# Reading a Nanobody Interface, One Mutation at a Time

The part of the target that this nanobody covers is mixed in character. A helix offers leucines and an alanine, two neighbouring arginines add positive charge, and nearby loops contribute prolines, a glycine and exposed backbone. The target is a PurM-like C-terminal domain-containing protein from Stomatobaculum. A binder here has to satisfy greasy, charged and backbone features at once.

Every structure described below is a computer model, and every effect on binding comes from a calculation on such models, not from an experiment. Whether any of these designs binds in reality is unknown.

Target sequence: MSQRYPELVAACSAGNLETARFLSEHGSENKIYVRDLAALLERLKAEEDARETALRLGRETDAETLCLPYGRGGLLAAVYLTALARRSGVELRLRAVPIRQETIALAEALGKNPYRMDTAGVLFLTAHSDSLVRALRGTGIPAACIGRLVPGLDKCVVDKTEREYINRPEKGITLEAEVFETERTKDA
Starting nanobody sequence: QVQLVESGGGLVQAGASLRLSCAASGSVFTVKLGAMGWYRQAPGKQRELVAAITNAGDQTNYADSVKGRFTISRDRAKNMVYLQMNSLKPEDTAVYYCNFAAIIRGRFEDSWGQGTQVTVSS

Here is the predicted structure of the unmutated complex.
């Protein structure tokens, strides 16, 4: 039996950090519609603050390797660099990525890719994504299984039968990575 | 920066076996989110993956052209990675490079050896 490649779980809303930063500095400024700006900013701050809760839940529910998405380059950079460090390919389902309508609208208004906007959250590698996603959602954290690592080196966004390559992120992008040791890792 | 030194290359006839070794200058296998592996480059072609093994040891990844013929392995205590190459073909002729990739303190790190020539005569 061949080895099993881990699934990717995102515990974040893509672009949440950059959205919060823009709205804090500029308000909506006729760029996007926001029914209650103060409430949105509170929710975005809560998502940023939830990173420690997500890390704890990852440790409690899954013994697989964990990785954090970070600042510059957004979710796409985090996914790409994680797969690169594992010398694996990846199939990423963008439709599964949690993202707020306000972020999509802001990205359109600013001419940006929302999945490359600065993001605060956690990216997990796990063999059992369903239980982790349920635990995360149970605390109010936006979370989903967004794809998996695959053999080879091709890093792709997939949608039904369509595949597109994920571009290599710019040099100098920093990721905060945290890897949780398992009992099985100690035995190896 | 981790230094990587390959050895074990040479000239062999088709059908022969060869074992490449790669020595790392530091404790590369203590980095959890990372991998070591072998790439090769023939004249006029792009460098391509041959085989990789994750630092956790839980996954290996092989190019289709070498599956069933090549095996990657490691010795964690000696900071060594090996490539056993069986049933060699002239198409395997290339410079073989050892690689270490990892995310360390949030940054992607990528280290390469200088390469060892493998030549397979028909």
């Amino acid at each position: 039996m061949s080895q099993r490649y881990p699934e990717l779980v995102a515990a974040c809303s893509a672009g949440n950090l950059e959205t919060a930063r823009f709205l804090s500095e500029h308000g909506s400024e006729n760029k996007i519609y926001v029914r209650d700006l103060a409430a949105l900013l509170e929710r975005l701050k809560a998502e940023e603050d939830a990173r420690e809760t997500a890390l704890r839940l990852g440790r409690e529910t899954d013994a697989e390797t964990l990785c954090l998405p970070y600042g510059r380059g957004g979710l796409l950079a985090a996914v790409y660099l994680t797969a690169l460090a594992r010398r694996s390919g990846v199939e990423l389902r963008l439709r599964a990525v949690p993202i707020r309508q306000e972020t999509i609208a802001l990205a359109e208004a600013l001419g940006k890719n929302p999945y490359r906007m600065d993001t605060a959250g956690v990216l997990f590698l796990t063999a059992h994504s369903d239980s982790l996603v349920r635990a995360l959602r149970g605390t109010g954290i936006p979370a989903a299984c967004i794809g998996r690592l695959v053999p080879g080196l091709d890093k792709c966004v997939v949608d039904k039968t369509e595949r597109e390559y994920i571009n290599r992120p710019e040099k100098g992008i920093t990721l905060e990575a945290e890897v949780f040791e398992t009992e099985r890792t100690k035995d190896a | 920066q981790v230094q990587l030194v390959e050895s074990g290359g040479g000239l062999v006839q088709a059908g022969a076996s060869l074992r490449l070794s790669c020595a790392a200058s530091g404790s590369v296998f203590t980095v959890k989110l990372g991998a070591m592996g072998w790439y090769r480059q023939a004249p006029g072609k792009q460098r391509e993956l041959v085989a990789a093994i994750t630092n956790a040891g839980d996954q290996t990844n092989y190019a289709d052209s070498v599956k069933g013929r090549f095996t990657i392995s490691r010795d964690r205590a000696k900071n060594m990675v090996y490539l056993q190459m069986n049933s060699l073909k002239p198409e395997d002729t290339a410079v073989y490079y050892c690689n270490f990739a990892a995310i360390i303190r949030g940054r992607f790190e990528d280290s390469w050896g200088q390469g060892t020539q493998v030549t397979v005569s028909s």

Residues are numbered sequentially along each chain, not by an antibody numbering scheme.

In the starting model, the nanobody's three binding loops (CDR1, CDR2 and CDR3) all took part. Asp58 and Asp110 formed salt bridges with target Arg86 and Arg87, respectively. Ile103 and Phe108 lay against the helix around target Leu81 and Ala85. The side chain of Asn61 hydrogen-bonded to the backbone of target Arg87 and Gly152, while the backbone of Gly106 paired with that of target Leu175. This starting nanobody was the first "current lead", the design against which each new one was compared.

## 1. Ile103Val

The first design changed one CDR3 residue, Ile103Val, and is predicted to impair binding by a plain margin, so the starting nanobody remained the current lead. Ile103 had packed against target Leu81 and Ala85. With Val103, the model no longer placed the interface reliably. Valine is also nonpolar but smaller, so it may simply have covered less of this greasy surface.

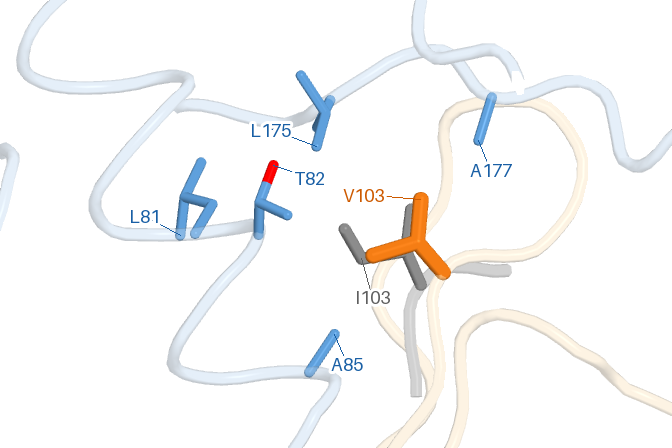
Ile103Val near target Leu81, Ala85 and Leu175, with the old side chain in gray, the new one in orange and the target's residues in blue. In every panel, a dashed line is a polar contact in that particular model; the text follows the consensus of the predictions, so the two can differ.

## 2. Asp58Asn + Asn61Asp + Ile103Leu

This design combined two CDR2 mutations, Asp58Asn and Asn61Asp, with Ile103Leu in CDR3. It ranked far lower than the current lead, which was kept. Asp58 had formed a salt bridge with target Arg86, Asn61 had bonded to the backbone of target Arg87 and Gly152, and Ile103 had packed on the helix. None of these contacts could be placed with confidence afterwards. Asn58 has no charge to offer Arg86, which may have contributed, but the three effects cannot be separated.

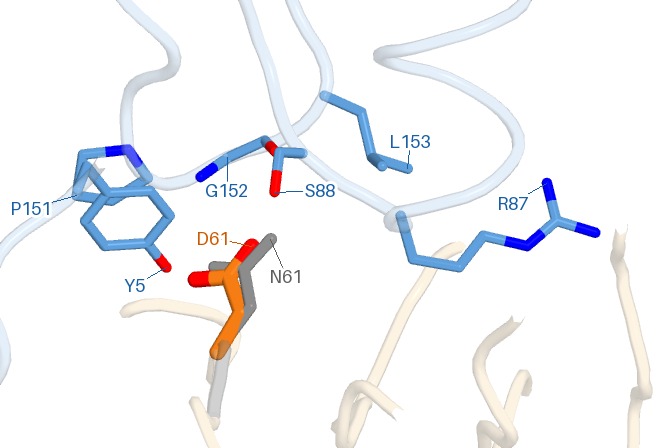
Asn61Asp, laid onto the earlier design's pose, near target Arg87, Pro151 and Gly152.

## 3. Gly34Ser + Ala101Leu + Ile103Leu

Here Gly34Ser in CDR1 joined Ala101Leu and Ile103Leu in CDR3. The trio is expected to be a much weaker binder than the current lead, which stayed in place. Gly34 had only grazed target Ala85, whereas Ala101 had sat against target Arg87 and Ile103 against Leu81 and Ala85. The new model gave no dependable position for any of the three. One possible reason is bulk: leucine is much larger than the alanine it replaced at 101. The design does not show which mutation mattered most.

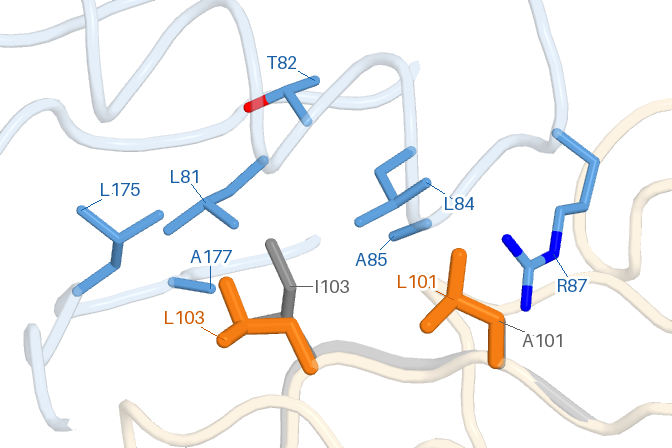
Ile103Leu and Ala101Leu, laid onto the earlier design's pose, near target Leu81, Ala85 and Arg87.

## 4. Asp110Ser

A single CDR3 mutation, Asp110Ser, is predicted to be strongly deleterious, and the current lead did not change. Asp110 had made a salt bridge with target Arg87. Serine is polar but uncharged, so it cannot replace that pairing, and the modelled interface lost its reliable placement. Because nothing else was altered, the predicted loss belongs to this position, and the missing negative charge is the likeliest explanation.

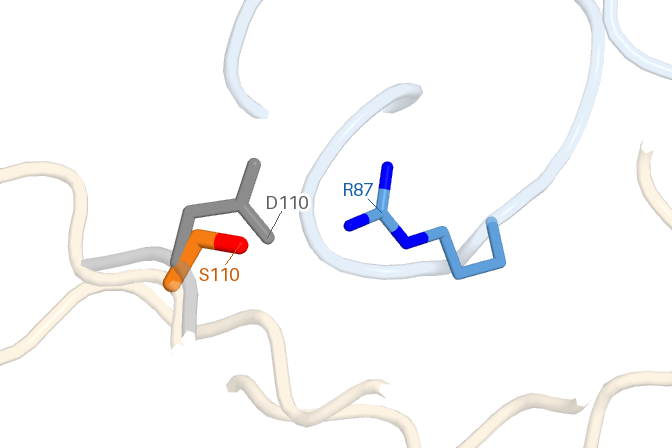
Asp110Ser, laid onto the earlier design's pose, near target Arg87.

## 5. Ala101Lys

The next design carried Ala101Lys alone, again in CDR3. It is expected to reduce affinity greatly, and the current lead was retained. Ala101 had been a small, nonpolar neighbour of target Arg87. Lysine is long and positively charged, so it probably crowds and repels an arginine that already carries the same charge. No trustworthy contact was modelled for Lys101.

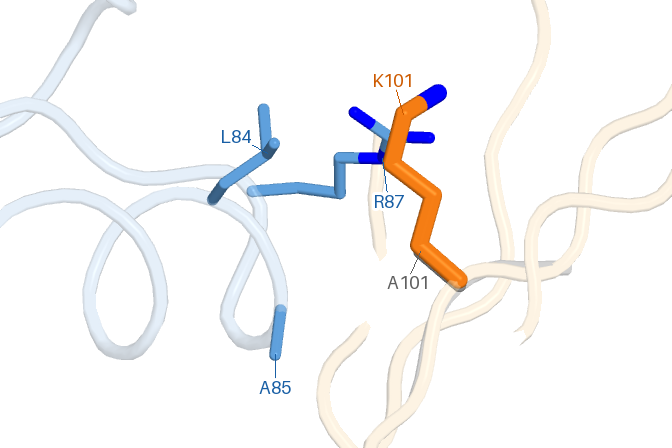
Ala101Lys, laid onto the earlier design's pose, near target Leu84, Ala85 and Arg87.

## 6. Thr54Ser + Gly57Arg + Arg107Asn

Two CDR2 mutations, Thr54Ser and Gly57Arg, were made together with Arg107Asn in CDR3. This design ranked far higher and became the current lead, so all three mutations were carried forward. Gly57 had made no lasting contact. Arg57 formed salt bridges with target Asp62 and Glu64, packed against Glu64, and hydrogen-bonded to the backbone of Asp62. Ser54 still packed on target Arg86, and residue 107 remained at the margin, near Ile173 and Thr174. Opposite charges make Arg57 a plausible contributor, but the combination does not prove it.

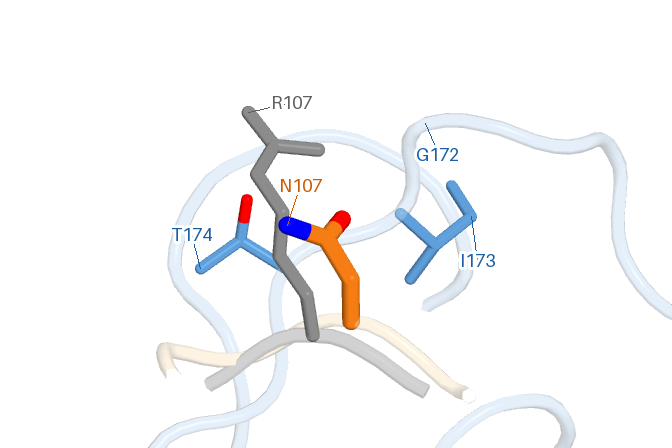
Arg107Asn near target Gly172, Ile173 and Thr174.

## 7. Ser54Glu + Ala56Lys + Arg57Lys

Three CDR2 residues changed in this design: Ser54Glu, Ala56Lys and Arg57Lys. Together they are predicted to impair binding severely, and the current lead held its place. Ser54 had packed on target Arg86, Ala56 had lightly touched Glu64 and Arg86, and Arg57 had bridged to Asp62 and Glu64. None of the replacements gained a dependable contact. The old contacts do not explain why: Lys57 keeps the positive charge, and Glu54 would bring a negative one towards Arg86.

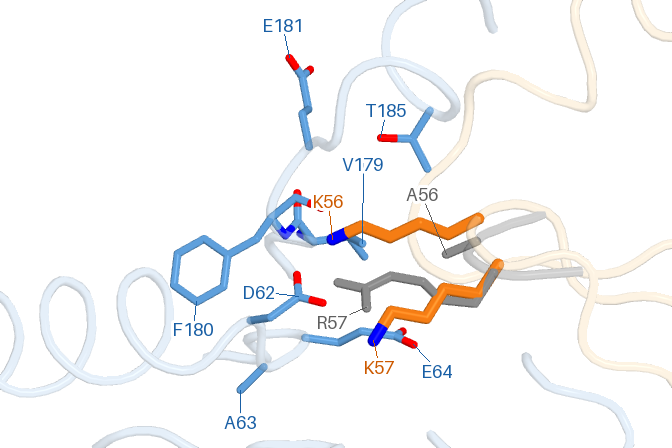
Arg57Lys and Ala56Lys, laid onto the earlier design's pose, near target Asp62 and Glu64.

## 8. Ala101Gly + Ala102Val + Ile103Leu

Three consecutive CDR3 residues were replaced: Ala101Gly, Ala102Val and Ile103Leu. The result is expected to be a far weaker binder, so the current lead carried on. This time the new contacts could be modelled. Leu103 packed on target Leu81 and Leu175, but Gly101 only brushed Arg87, where Ala101 had packed on both Ala85 and Arg87. Elsewhere, the nanobody's Ala35 lost its backbone hydrogen bond with target Ala85, and Leu33 lost its packing on Arg86. Glycine's lack of a side chain may explain the weaker contact at 101, though not necessarily the whole decline.

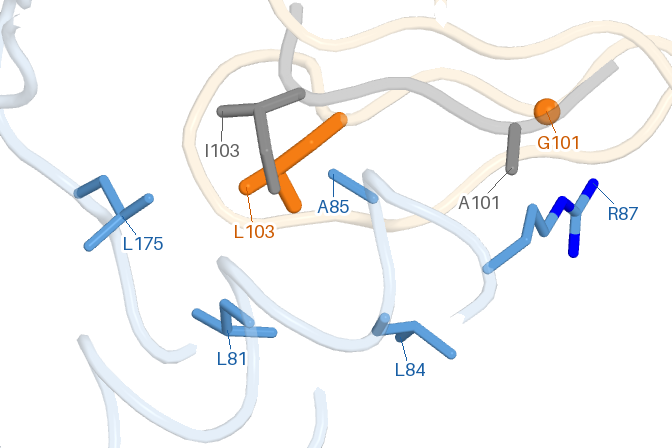
Ile103Leu and Ala101Gly near target Leu81, Ala85, Arg87 and Leu175.

## 9. Asn61Ser

Asn61Ser, a lone CDR2 mutation, is predicted to be highly deleterious, and the current lead was unchanged. The Asn61 side chain had hydrogen-bonded to the backbone of target Arg87 and Gly152 while packing on Pro151. Serine is polar too, but shorter, and may not span the same contacts. The model gave it no reliable position. As the only mutation, it points directly to the importance of Asn61 in this prediction.

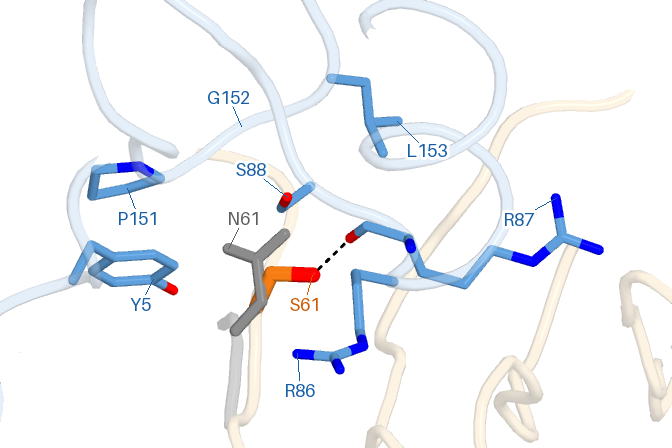
Asn61Ser near target Arg87, Pro151 and Gly152.

## 10. Asn61His + Gly106Leu + Asn107Arg

This design joined Asn61His in CDR2 to Gly106Leu and Asn107Arg in CDR3. It ranked far below the current lead, which was not replaced. Asn61 had held the backbone of target Arg87 and Gly152, and the backbone of Gly106 had bonded to that of Leu175. Asn107 had made only slight contact with Ile173 and Thr174. All three lost confident placement. Leucine adds bulk where glycine had no side chain, a possible source of strain, but no single mutation can be blamed.

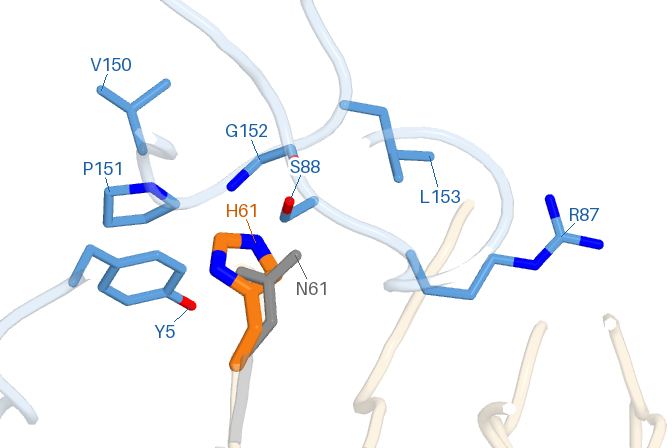
Asn61His, laid onto the earlier design's pose, near target Arg87, Pro151 and Gly152.

## 11. Ser54Thr

Ser54Thr restored the starting residue at this CDR2 position while leaving the rest of the current lead intact. Affinity is expected to be greatly reduced, so Ser54 stayed. Both residues had packed on target Arg86 in earlier models, yet Thr54 was not confidently placed in this one. Threonine is slightly bulkier than serine, which may matter in the new setting, but the contacts alone do not account for so large an effect.

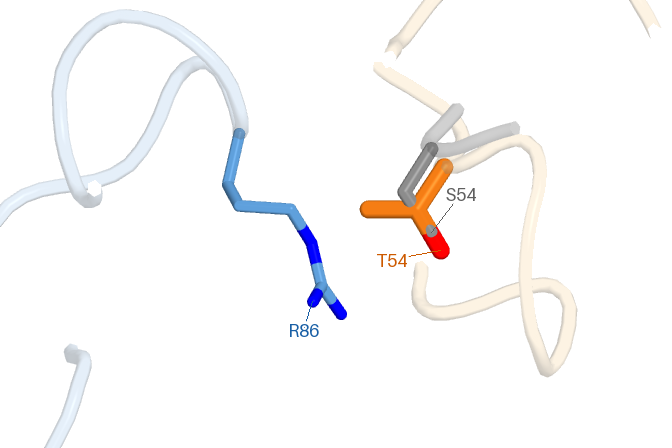
Ser54Thr near target Arg86.

## 12. Ser54Ala + Ala56Asp + Ile103Phe

Ser54Ala and Ala56Asp in CDR2 were paired with Ile103Phe in CDR3. The combination is predicted to be strongly deleterious, leaving the current lead as it was. Ser54 had packed on target Arg86, Ala56 had lain close to Glu64 and Arg86, and Ile103 had packed on Ala85 and Leu175. The model did not settle on contacts for their replacements. Asp56 may have been repelled by Glu64, since both are negatively charged, but the other two mutations could have been equally important.

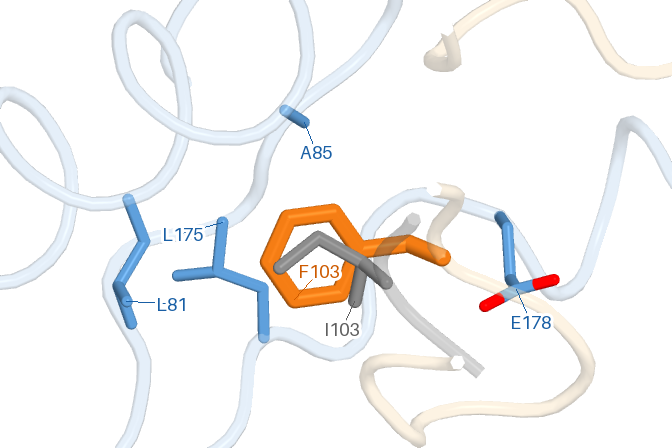
Ile103Phe near target Leu81, Ala85 and Leu175.

## 13. Thr60Leu + Ala102Asp + Phe108Leu

This design changed Thr60Leu in CDR2 and Ala102Asp and Phe108Leu in CDR3. It is expected to bind far less well than the current lead, which remained the reference. The backbone of Thr60 had hydrogen-bonded to target Gln3 and Tyr5, Ala102 had skimmed Ala85, and Phe108 had packed on Leu84 and Ala85. None of the new residues had a firm predicted contact. Asp102 would place a charge near nonpolar Ala85, a plausible mismatch, but the share of each mutation is unknown.

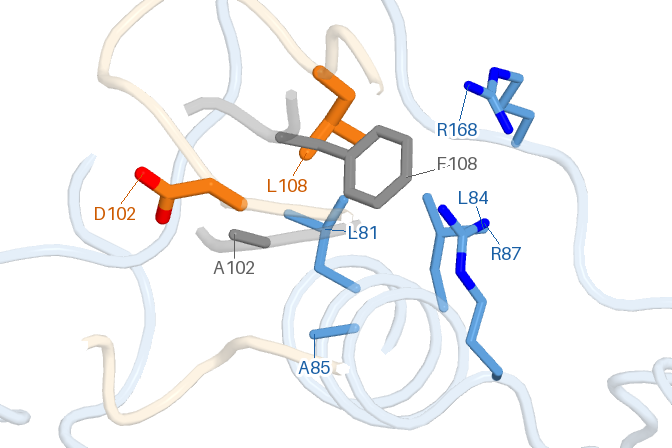
Phe108Leu and Ala102Asp near target Leu84, Ala85 and Arg87.

## 14. Asp58Tyr + Thr60Lys + Asn61Glu

Three CDR2 mutations, Asp58Tyr, Thr60Lys and Asn61Glu, were tested together. They are predicted to impair binding by a wide margin, and the current lead persisted. In that lead, Asp58 and Thr60 used their backbones to bond with target Gln3, and Thr60 also reached Tyr5 this way. Asn61 used its side chain to hold the backbone of Arg87 and Gly152. None of these links was confidently modelled afterwards. Replacing neutral Asn61 with charged glutamate may have disturbed its bonding, but the grouped mutations leave this unresolved.

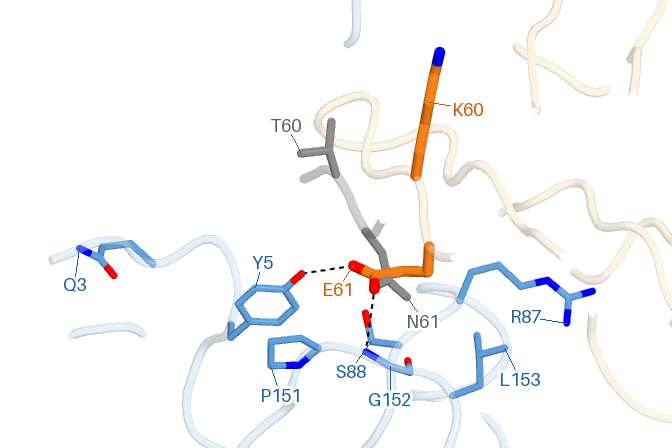
Asn61Glu and Thr60Lys near target Gln3, Tyr5, Arg87 and Gly152.

## 15. Ala52Ser

With Ala52Ser, only one CDR2 residue was altered. The design ranked far lower, and Ala52 was kept in the current lead. Ala52 had packed on target Arg87. Ser52 was reduced to passing contact with Arg86 and Arg87, and the nanobody's Ala35 also lost its packing on Arg87. Serine is close to alanine in size but polar, so it may suit this tightly packed spot less well. The size of the predicted drop is still surprising for so small a change.

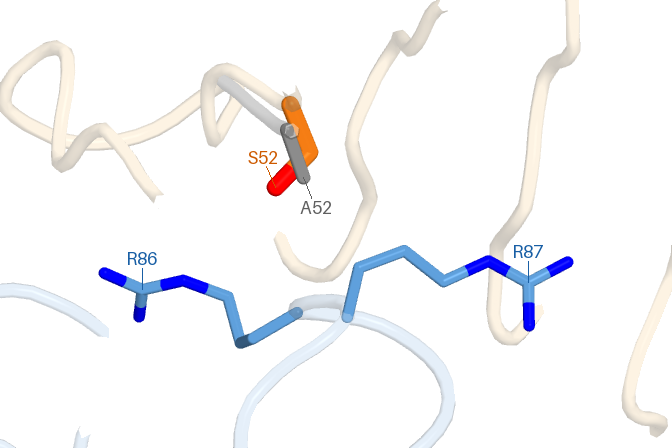
Ala52Ser near target Arg86 and Arg87.

## 16. Gly34Pro + Thr60Ile + Gly106Ser

One mutation was placed in each binding loop: Gly34Pro in CDR1, Thr60Ile in CDR2 and Gly106Ser in CDR3. The set is expected to reduce affinity sharply, so the current lead was retained. Gly34 had made slight contact with target Ala85, the Thr60 backbone had bonded to Gln3 and Tyr5, and the Gly106 backbone had paired with Leu175. The model could not place these regions dependably. Even small serine adds a side chain at 106, but its effect is mixed with those of the other mutations.

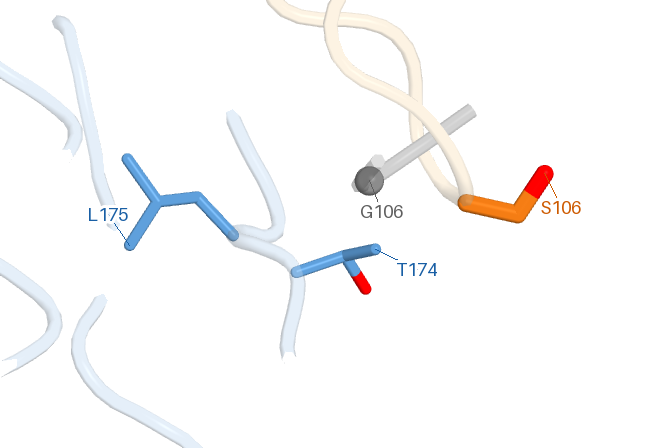
Gly106Ser near target Thr174 and Leu175.

## 17. Gly106Thr

Gly106Thr was made on its own in CDR3 and is predicted to be markedly deleterious, so the current lead kept its glycine. Gly106 had used its backbone to hydrogen-bond with the backbone of target Leu175. Threonine has a backbone too, but its added side chain may prevent the same close approach. No reliable contact remained in the model, and here the predicted loss can be assigned to position 106.

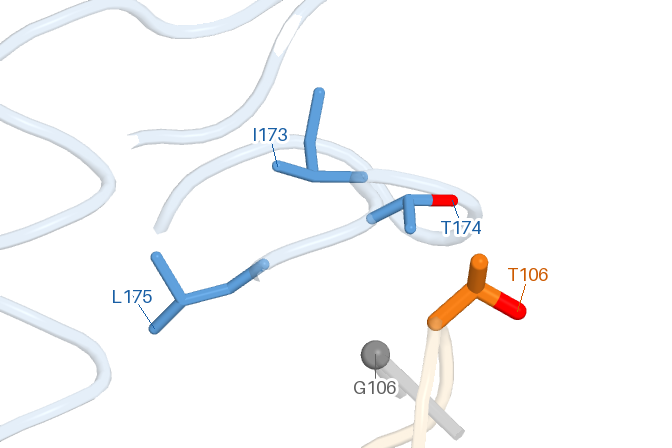
Gly106Thr, laid onto the earlier design's pose, near target Ile173, Thr174 and Leu175.

## 18. Asp110Glu

Asp110Glu, a single CDR3 mutation, is predicted to be beneficial by a plain margin. It became the current lead. Asp110 had formed a salt bridge with target Arg87, and Glu110 formed one as well. Glutamate keeps the negative charge on a slightly longer side chain, which may suit this pairing better. The listed contacts are otherwise the same at this position, so they do not show where the gain came from.

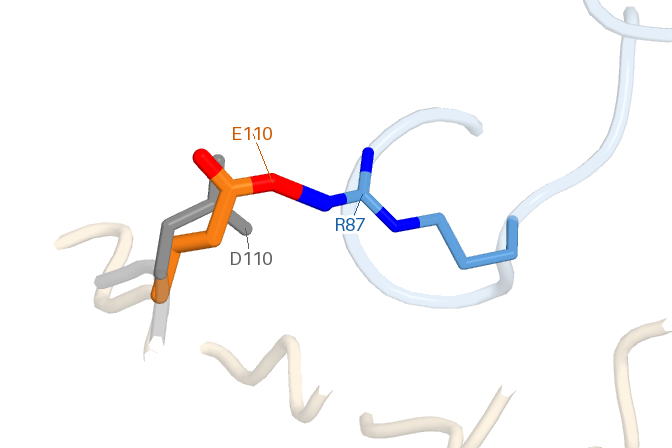
Asp110Glu near target Arg87.

## The overall best design

The last lead was the overall best. It carries Thr54Ser + Gly57Arg + Arg107Asn + Asp110Glu and is expected to be a far stronger binder than the starting nanobody, though confidence in its modelled interface is only moderate.

Final nanobody sequence: QVQLVESGGGLVQAGASLRLSCAASGSVFTVKLGAMGWYRQAPGKQRELVAAISNARDQTNYADSVKGRFTISRDRAKNMVYLQMNSLKPEDTAVYYCNFAAIIRGNFEESWGQGTQVTVSS

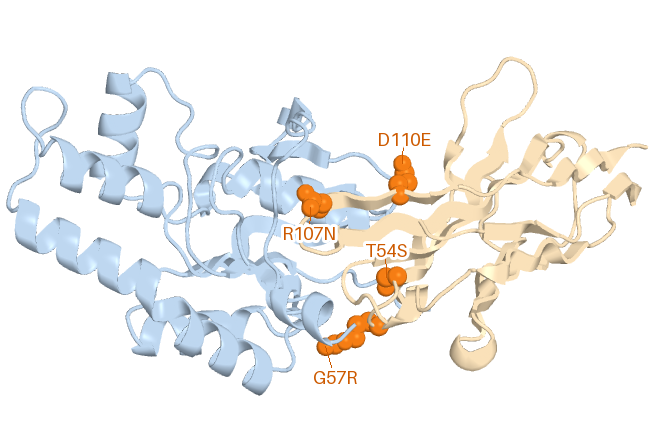
The whole final complex, with the target in pale blue, the binder in pale orange and the side chains that differ from the start shown as orange spheres.

## What this target wants from a binder

The predictions favor a negative charge at nanobody position 110, facing target Arg87. Glutamate ranked above aspartate, and uncharged serine ranked far below it. At position 61 they favor asparagine, whose side chain holds the backbone of target Arg87 and Gly152. Serine alone was strongly disfavored, and aspartate, histidine and glutamate all appeared in losing combinations.

Small residues are favored where the loops run close to the target. Position 106 appears to need glycine beside target Leu175: threonine alone was costly, and serine and leucine fared poorly in groups. Alanine is preferred at 52 and 101, near Arg87. Serine at 52 and lysine at 101 were each strongly disfavored alone. Serine is preferred over threonine at 54, although the contacts do not say why.

For the greasy helix, isoleucine is the best-supported choice at 103. Valine alone ranked lower, while leucine and phenylalanine were tried only alongside other mutations. Phe108 also packs there, but its one replacement was part of a group.

Arginine at 57 is a promising partner for target Asp62 and Glu64. It arrived with two other mutations, however, and lysine was never tested there alone, so its own contribution remains unproven. The same caution applies to positions 34, 56, 58, 60, 102 and 107, which were changed only in combinations.

Overall, the predictions advise against adding positive charge beside Arg87, adding bulk at 106, or giving up the hydrogen bonds of Asn61.